The binder, a nanobody, covers a mostly helical surface and an adjoining loop on a TetR family transcriptional regulator from Actinomadura. Every structure and binding effect described here is inferred by computation, not observed.

Target sequence: MSSDADLDRIIDAATRLFAELGFDGTTLRLIADGAGVDPATVDRLTGGKTELYRQVMRRATDAEKKAVGGAANGFTPTRQGVERLLDQYVDFYSAHPEYLGLWLHRRTGDAADTADLEEVYVRPRLGGIVEALREVVPGDVDLDLTVWTIPWVISGFLSQRALGTRVDEETDTSGPYRNISPDELERFRNHLHMLLQRMLMLPDAPDG

Starting binder: EVQLVESGGGLVQAGGSLRLSCVASGITVEDEIIAWYRQPPGNERDWVATIDDDLTFYADSVKGRFTVSRDNAKNTLYLQMNSLEPEDTATYYCWDFFYEIWGQGTLVTVSS

Here is the predicted structure of the unmutated complex.
């Protein structure tokens, strides 16, 4: 009987609950219930709610960096470059909508935390992308708001019933985020591509 | 208890150098995302630099002059500040992304 299996279930339950309820709204008792263990086991294996939250955020950060880091590092300020980066984010958060919930709670739940998240995590990673885009997009585009528009729209899409596309209600399990069919995801991706191209007026990749 | 303690601030003439330290306890700096901020007198805190694994990022105003480094054996981050200007006068803080805690700050004064 492995404590590693219990810890994995605890981290998984905590991830879902922190994403739905935020840090303050989540208790160790709720996490224990979600993991199928007693609260004393959660406290013993994790070192408490704050340490568990750090582990959840570390896992989400590591997963995002692994999934998206290549597209960000190879970014070009062109239609193709933006679409490639966007597709990586859409694919990642479609597979891990709970991680998006973690970020949005952190960004929107506290003004101080929101500022620090943007300055410490988002701007360092996206600052070069924003600078490159500033050179090619219209001068009246608010690129700071554009960066945040993406997670806002993705969160809205993943949190709500898809427009008339319900494949199987029996597979629609509990939680704030729903399984999305490949067809619905492709419709959303194409729509988002169109919106960003019209808003940013991006050039095509330069000739080789 | 998780703590960050900055030190190394002081008075320096323009063009000079200082190295600030951020000593951590209760956490392992190698495993964290840590940022340096500064608060000029009468102004808001400004982001200066971030270290995450082996990657470092800098605000435009300090690129080429400031360098972040890490000594894992001492559980300490450093901010090496070269070619200091009077506009670099501020209280400097380190901040841990995952724990969301600030150090208490260290004052740097750059005289003309």
């Amino acid at each position: 009987m492995s404590s590693d299996a219990d810890l994995d279930r605890i981290i998984d339950a905590a991830t879902r609950l922190f994403a739905e309820l935020g840090f303050d709204g989540t208790t160790l008792r709720l996490i224990a219930d979600g993991a199928g263990v007693d609260p004393a086991t959660v406290d013993r294996l994790t070192g408490g709610k704050t340490e568990l939250y750090r582990q959840v955020m570390r896992r989400a950060t590591d997963a995002e960096k692994k999934a998206v880091g290549g597209a960000a590092n190879g970014f070009t300020p062109t239609r193709q470059g933006v679409e490639r980066l966007l597709d990586q984010y859409v694919d990642f958060y479609s597979a891990h909508p709970e991680y998006l919930g973690l970020w949005l709670h952190r960004r929107t739940g506290d003004a101080a935390d929101t500022a620090d998240l943007e300055e410490v995590y988002v701007r360092p990673r996206l600052g070069g992308i924003v600078e490159a885009l500033r050179e090619v997009v219209p001068g009246d585009v608010d690129l700071d708001l554009t960066v945040w528009t993406i997670p806002w729209v993705i969160s809205g899409f993943l949190s709500q019933r898809a427009l008339g596309t319900r494949v199987d209600e029996e597979t629609d399990t509990s939680g704030p985020y729903r399984n999305i069919s490949p067809d619905e995801l492709e419709r959303f991706r194409n729509h988002l591509h169109m919106l960003l191209q019209r808003m940013l007026m991006l050039p095509d990749a330069p000739d080789g | 208890e998780v703590q960050l303690v900055e030190s190394g601030g002081g008075l320096v003439q323009a063009g000079g150098s200082l190295r600030l330290s951020c000593v951590a306890s209760g956490i392992t700096v190698e495993d964290e995302i840590i940022a340096w901020y500064r608060q000029p007198p009468g102004n808001e805190r400004d982001w200066v630099a971030t270290i995450d694994d082996d990657l470092t990022f800098y605000a435009d105003s300090v690129k080429g002059r400031f360098t972040v480094s890490r000594d894992n054996a001492k559980n300490t981050l450093y901010l090496q500040m070269n070619s200091l200007e009077p506009e670099d006068t501020a209280t400097y803080y380190c901040w841990d992304f995952f724990y969301e805690i600030w150090g208490q700050g260290t004052l740097v004064t750059v005289s003309s």

Numbering runs sequentially along each chain, not by an antibody scheme. Swaps are always in the binder, and each round is judged against the current lead, initially the starting design.

## Round 1

Q: In the binder's CDR3, F97 nestles among target W103, R106, L117, V120 and Y121, while Y99 hydrogen-bonds to target E51 and lies against R54. What do F97Y and Y99N do?

A: Predicted binding is essentially unchanged, and neither swap is kept. Y97 touches target L117 and V120 and hydrogen-bonds to A115's backbone, while N99 makes no lasting contact. Y99's contacts may be dispensable, or the swaps may offset each other.

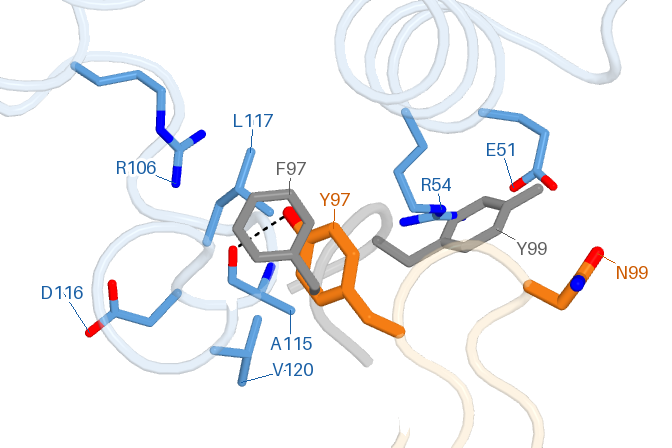
F97Y and Y99N near target E51, R54, A115 and V120, with old side chains gray, new ones orange and target residues blue. Throughout, dashed lines are the polar contacts of just the one model drawn; the description keeps to bonds found in a majority of the models.

## Round 2

Q: Binder I33, in CDR1, rests against target Y121, and Y99 bonds to target E51. How do I33D and Y99E fare?

A: The pair is expected to hurt and is dropped. No reliable pose emerges. Plausibly, D33 spoils a hydrophobic contact or E99 repels target E51.

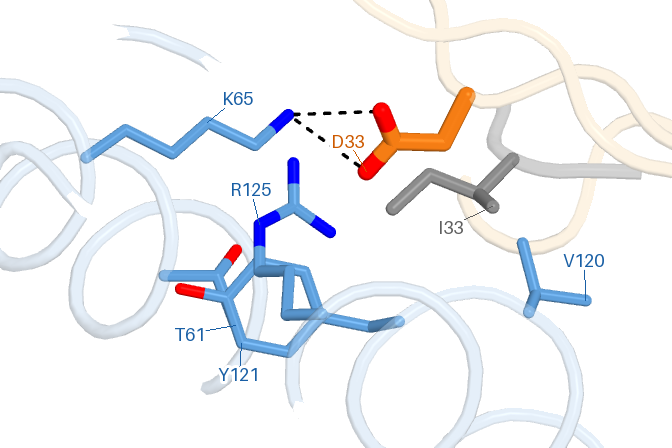
I33D near target K65, V120 and Y121.

## Round 3

Q: Binder F97 fills the pocket beside target W103, and E100, also in CDR3, forms a salt bridge with target R106. What follows from F97N and E100D?

A: A predicted loss, so the lead stands. N97 touches only target V120, and D100 pairs with target R54 instead. The vacated pocket is a likely cost, though neither swap is isolated.

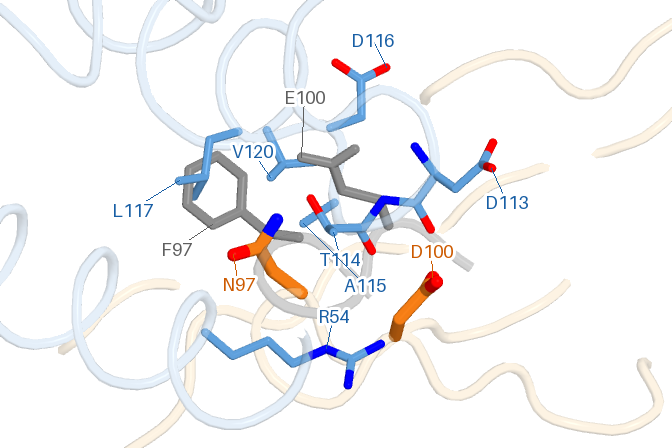
F97N and E100D near target R54, L117 and V120.

## Round 4

Q: Binder D53, in CDR2, pairs with target K65, and F97 sits in its pocket. What about D53R with F97M?

A: This is a poorer predicted binder and is set aside. Its placement is uncertain. Arginine may repel target K65, and methionine may fill the pocket less well than a ring.

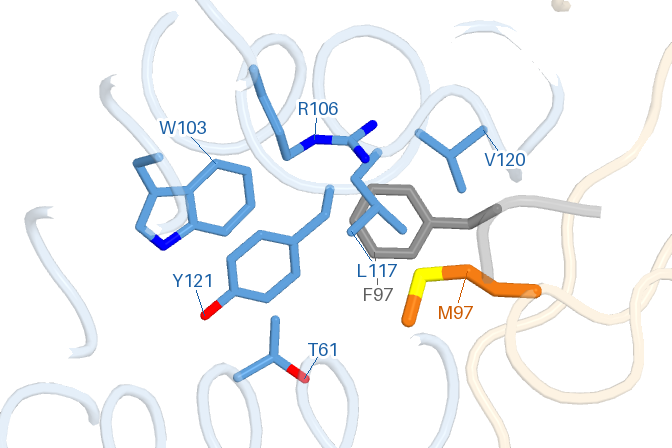
F97M among target W103, R106, L117 and Y121.

## Round 5

Q: Binder D52, in CDR2, forms salt bridges with target K65 and R125, while Y99 lies against target E51 and R54. What do D52G and Y99R bring?

A: The predicted effect is strongly negative, and both are discarded. No dependable pose is found. Glycine cannot form those bridges, and arginine may sit badly beside target R54; either could be responsible.

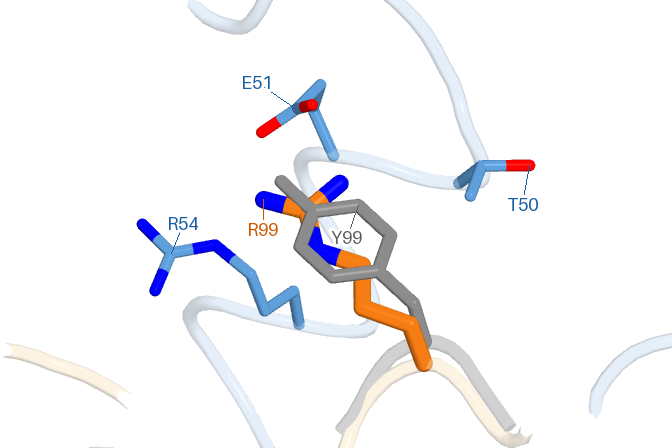
Y99R near target T50, E51 and R54, with the variant overlaid on the earlier pose.

## Round 6

Q: Binder F57, in CDR2, leans on target P124. How does F57D fare?

A: It is predicted to stabilize the complex and joins the lead. D57 still touches target P124 and adds a salt bridge with R123, the likely source of the gain. Binder W47 also shifts from P124 to R123, and binder T50 settles against target V120 and P124.

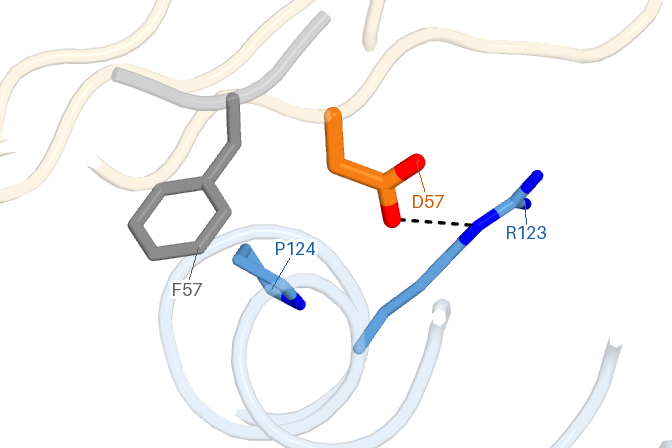
F57D beside target R123 and P124.

## Round 7

Q: Binder E100 pairs with target R106. What does E100Y do?

A: The swap is expected to hurt, so E100 stays. Y100 still touches target R106, with a hydrogen bond replacing the salt bridge. A rigid ring may suit this spot less than a long, flexible, charged side chain.

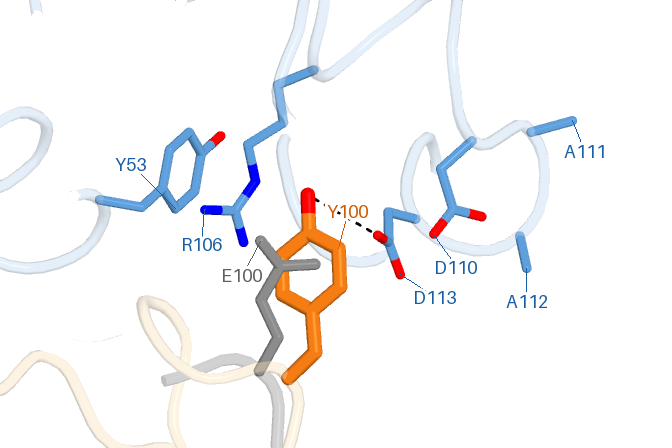
E100Y near target Y53, R106 and D110.

## Round 8

Q: Binder D53 bridges to target K65, and F97 lies between target W103 and Y121. What happens with D53G and F97M?

A: A large predicted loss leaves the lead unchanged. G53 loses touch with the target, and M97 reaches only target L117 and V120. Binder A35 and Y37 also leave V120, suggesting a wider disturbance that new contacts from binder E100 do not repay.

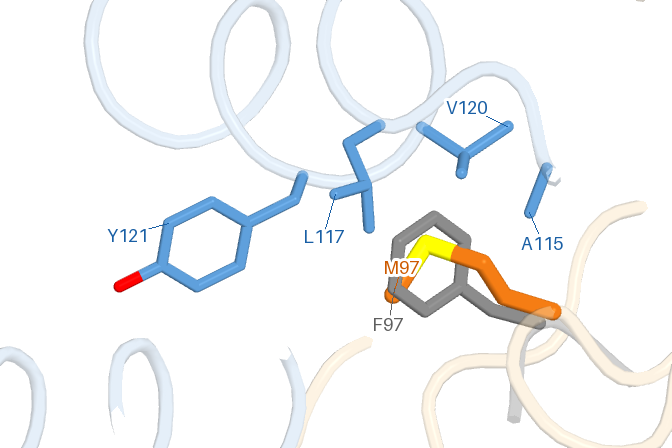
F97M near target L117, V120 and Y121, with the old binder overlaid on the new pose.

## Round 9

Q: Binder T50, in CDR2, touches target V120 and P124, and E100 pairs with target R106. How do T50A and E100R fare?

A: The variant is a better predicted binder, and both swaps carry forward. A50 keeps the V120 contact. R100 lies along target Y53 and R106 and hydrogen-bonds to D110's backbone, while binder D31 gains a salt bridge with target R58. These contacts may outweigh the like charges of R100 and R106, but neither swap can be credited alone.

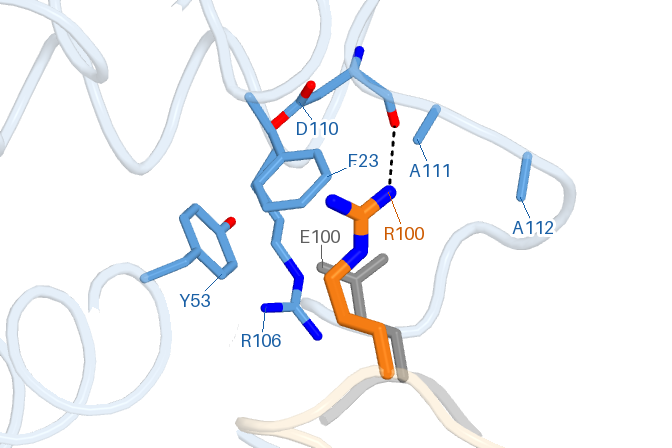
E100R near target F23, Y53, R106 and D110.

## Round 10

Q: Binder F98, in CDR3, covers target R54, M57, R58 and T61, and Y99 now hydrogen-bonds to target E51 and R54. What about F98D and Y99K?

A: They are predicted to destabilize the complex severely and are rejected. The binder has no trustworthy pose. Losing the hydrophobic cover over target M57 is a plausible cause, though K99 may contribute.

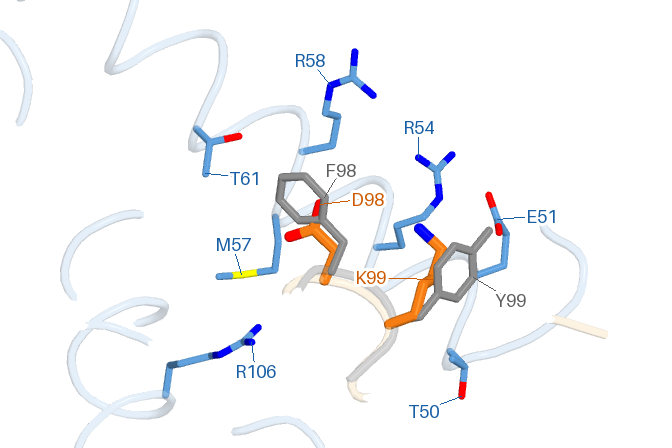
F98D and Y99K near target E51, R54, M57 and R58, with the variant overlaid on the earlier pose.

## Round 11

Q: Binder T28, in CDR1, has no regular target contact, while F98 covers the patch around target M57. What follows from T28K and F98L?

A: A predicted gain, and both enter the lead. K28 also stays clear of the target, while L98 keeps target R54, M57 and R58 but leaves T61. R54 now hydrogen-bonds to binder D31's backbone instead of Y99. Leucine may fit more comfortably, though an indirect effect of K28 remains possible.

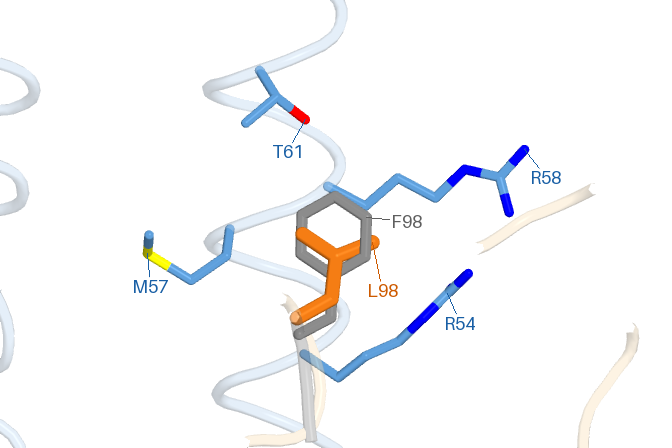
F98L against target R54, M57, R58 and T61.

## Round 12

Q: Binder D52 pairs with target K65, and L98 rests on target R54, M57 and R58. What do D52H and L98S do?

A: The predicted effect is sharply negative, so neither stays. No convincing pose results. Histidine lacks the negative charge and serine the hydrophobic bulk, and either loss could matter.

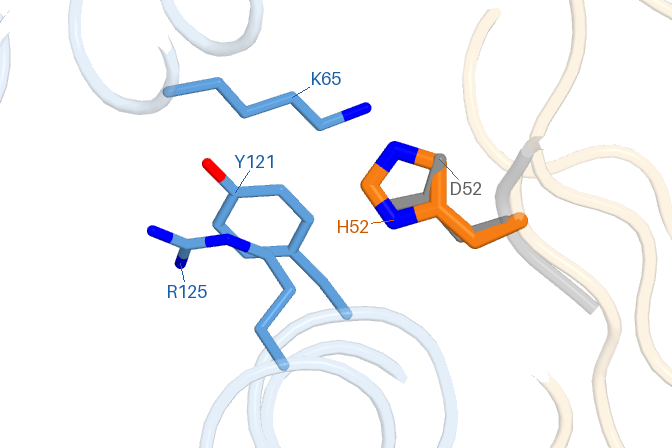
D52H near target K65, Y121 and R125, with the variant overlaid on the earlier pose.

## Round 13

Q: Binder D57 touches target P124 and bridges to R123, while L98 lies over target M57. How do D57H and L98F fare?

A: This poorer predicted binder does not replace the lead. H57 touches the same residues without the salt bridge, and binder W47 and Y58 lose their contacts with R123. F98 regains target T61, but binder D31's bond to target R54 disappears. The weaker hold on R123 probably contributes, in keeping with round 6.

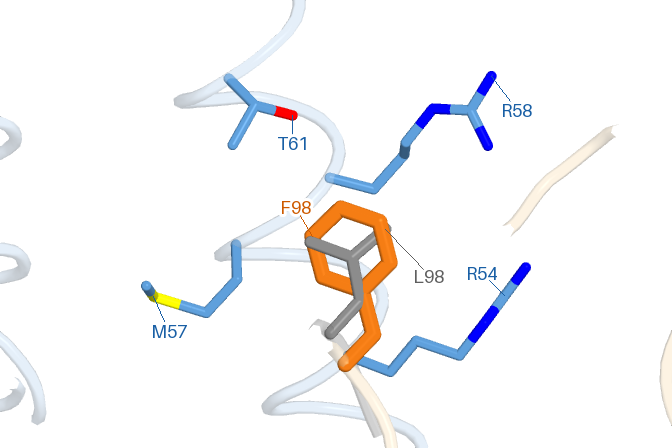
L98F against target R54, M57, R58 and T61.

## Round 14

Q: Binder D52 bridges to target K65, and F97 spans the pocket from target W103 to V120. What happens with D52I and F97L?

A: The pair is expected to hurt badly and is dropped. I52 trades the bridge for contact with target Y121 and P124. L97 keeps target W103, R106 and Y121 but misses D116, L117 and V120. Hydrophobicity alone seems insufficient at one or both positions.

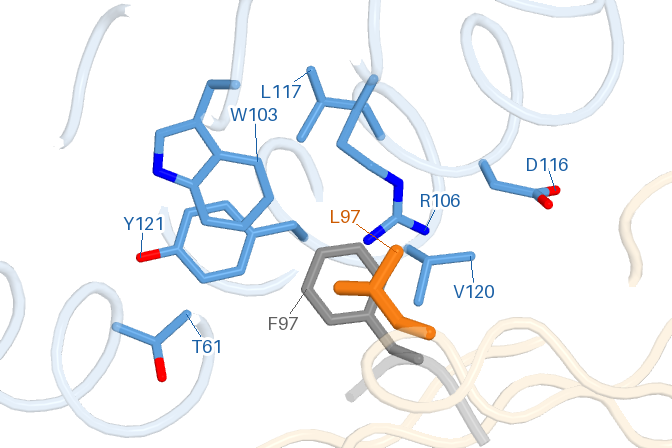
F97L among target W103, R106, L117, V120 and Y121.

## Round 15

Q: Binder L98 touches target M57 and the flanking R54 and R58. What does L98E do?

A: It brings a large predicted loss, and leucine stays. The binder cannot be placed with confidence. Despite the nearby arginines, this site appears to need a nonpolar group against M57 and the arginines' hydrocarbon stems.

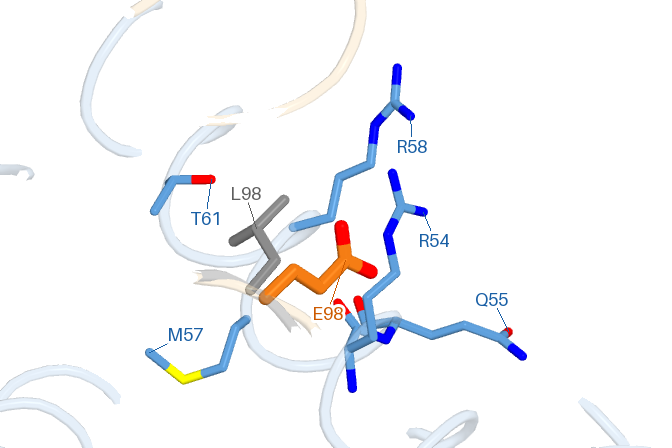
L98E near target R54, M57 and R58, with the variant overlaid on the earlier pose.

## Round 16

Q: Binder Y58, in CDR2, hydrogen-bonds through its backbone to target R123, and L98 covers target M57. What about Y58P with L98D?

A: They are predicted to destabilize the complex greatly, and neither is kept. The pose is unresolved. Given round 15, the acid at 98 may be enough to explain this, though proline could also distort the backbone facing R123.

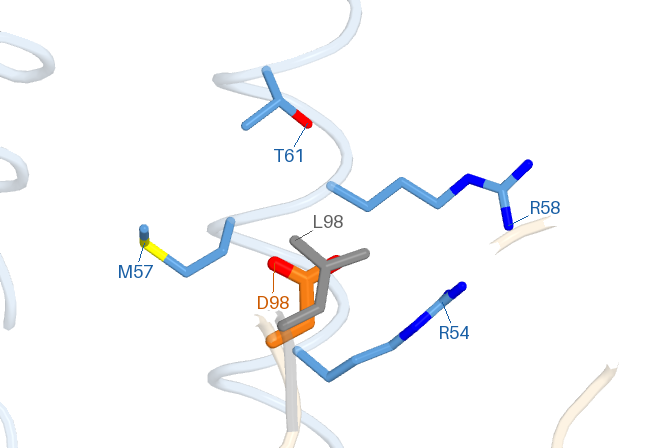
L98D near target R54, M57, R58 and T61, with the variant overlaid on the earlier pose.

## Round 17

Q: Binder F97 fills its pocket and hydrogen-bonds through its backbone to target R106. How does F97P fare?

A: The result is a far poorer predicted binder, so F97 remains. No credible pose appears. Proline removes the aromatic ring and constrains the backbone, probably disrupting both the pocket contacts and the shape of CDR3.

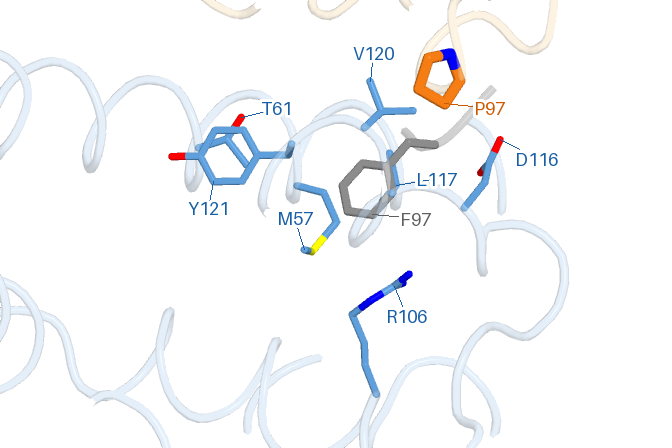
F97P near target R106, L117, V120 and Y121.

## The resulting design

The best design is the lead from round 11, carrying T28K, T50A, F57D, F98L and E100R. It is a far better predicted binder than the start, and its interface is modelled with confidence.

Final binder: EVQLVESGGGLVQAGGSLRLSCVASGIKVEDEIIAWYRQPPGNERDWVAAIDDDLTDYADSVKGRFTVSRDNAKNTLYLQMNSLEPEDTATYYCWDFLYRIWGQGTLVTVSS

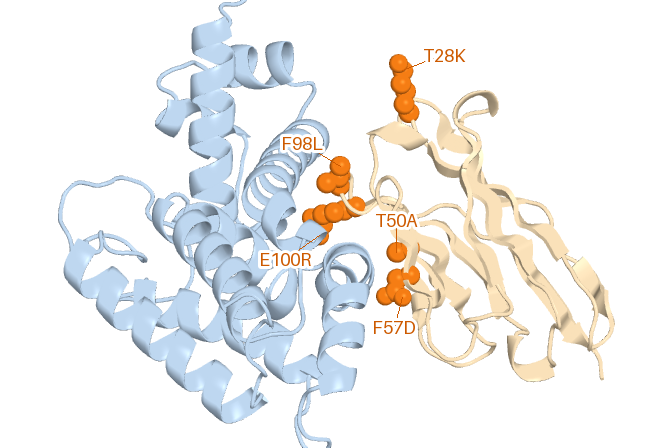
The whole final complex, with the target pale blue, the binder pale orange and side chains that differ from the start as orange spheres.

## What this target wants

The predictions favor a hydrophobic center in CDR3. Binder position 97 suits an aromatic ring among target W103, R106, L117, V120 and Y121: phenylalanine is retained, and tyrosine is tolerated alongside Y99N. Position 98 suits leucine or phenylalanine over target R54, M57 and R58, with leucine in the best design. Binder I33, A35, Y37 and A50 add contact with target V120 and Y121.

Around this center, the predictions favor acidic side chains in CDR2. The clearest case is D57 against target R123. D52 and D53 pair with target K65, and every variant replacing them is a predicted loss, though each carries another swap. At 100, arginine reaching toward target F23 and Y53 is favored in combination with A50, despite the nearby R106.

The predictions argue against proline at 97, glutamate at 98 and tyrosine at 100. On the weaker evidence of paired swaps, they also discourage other nonaromatic residues at 97, other polar residues at 98, and charges at 33 or 99.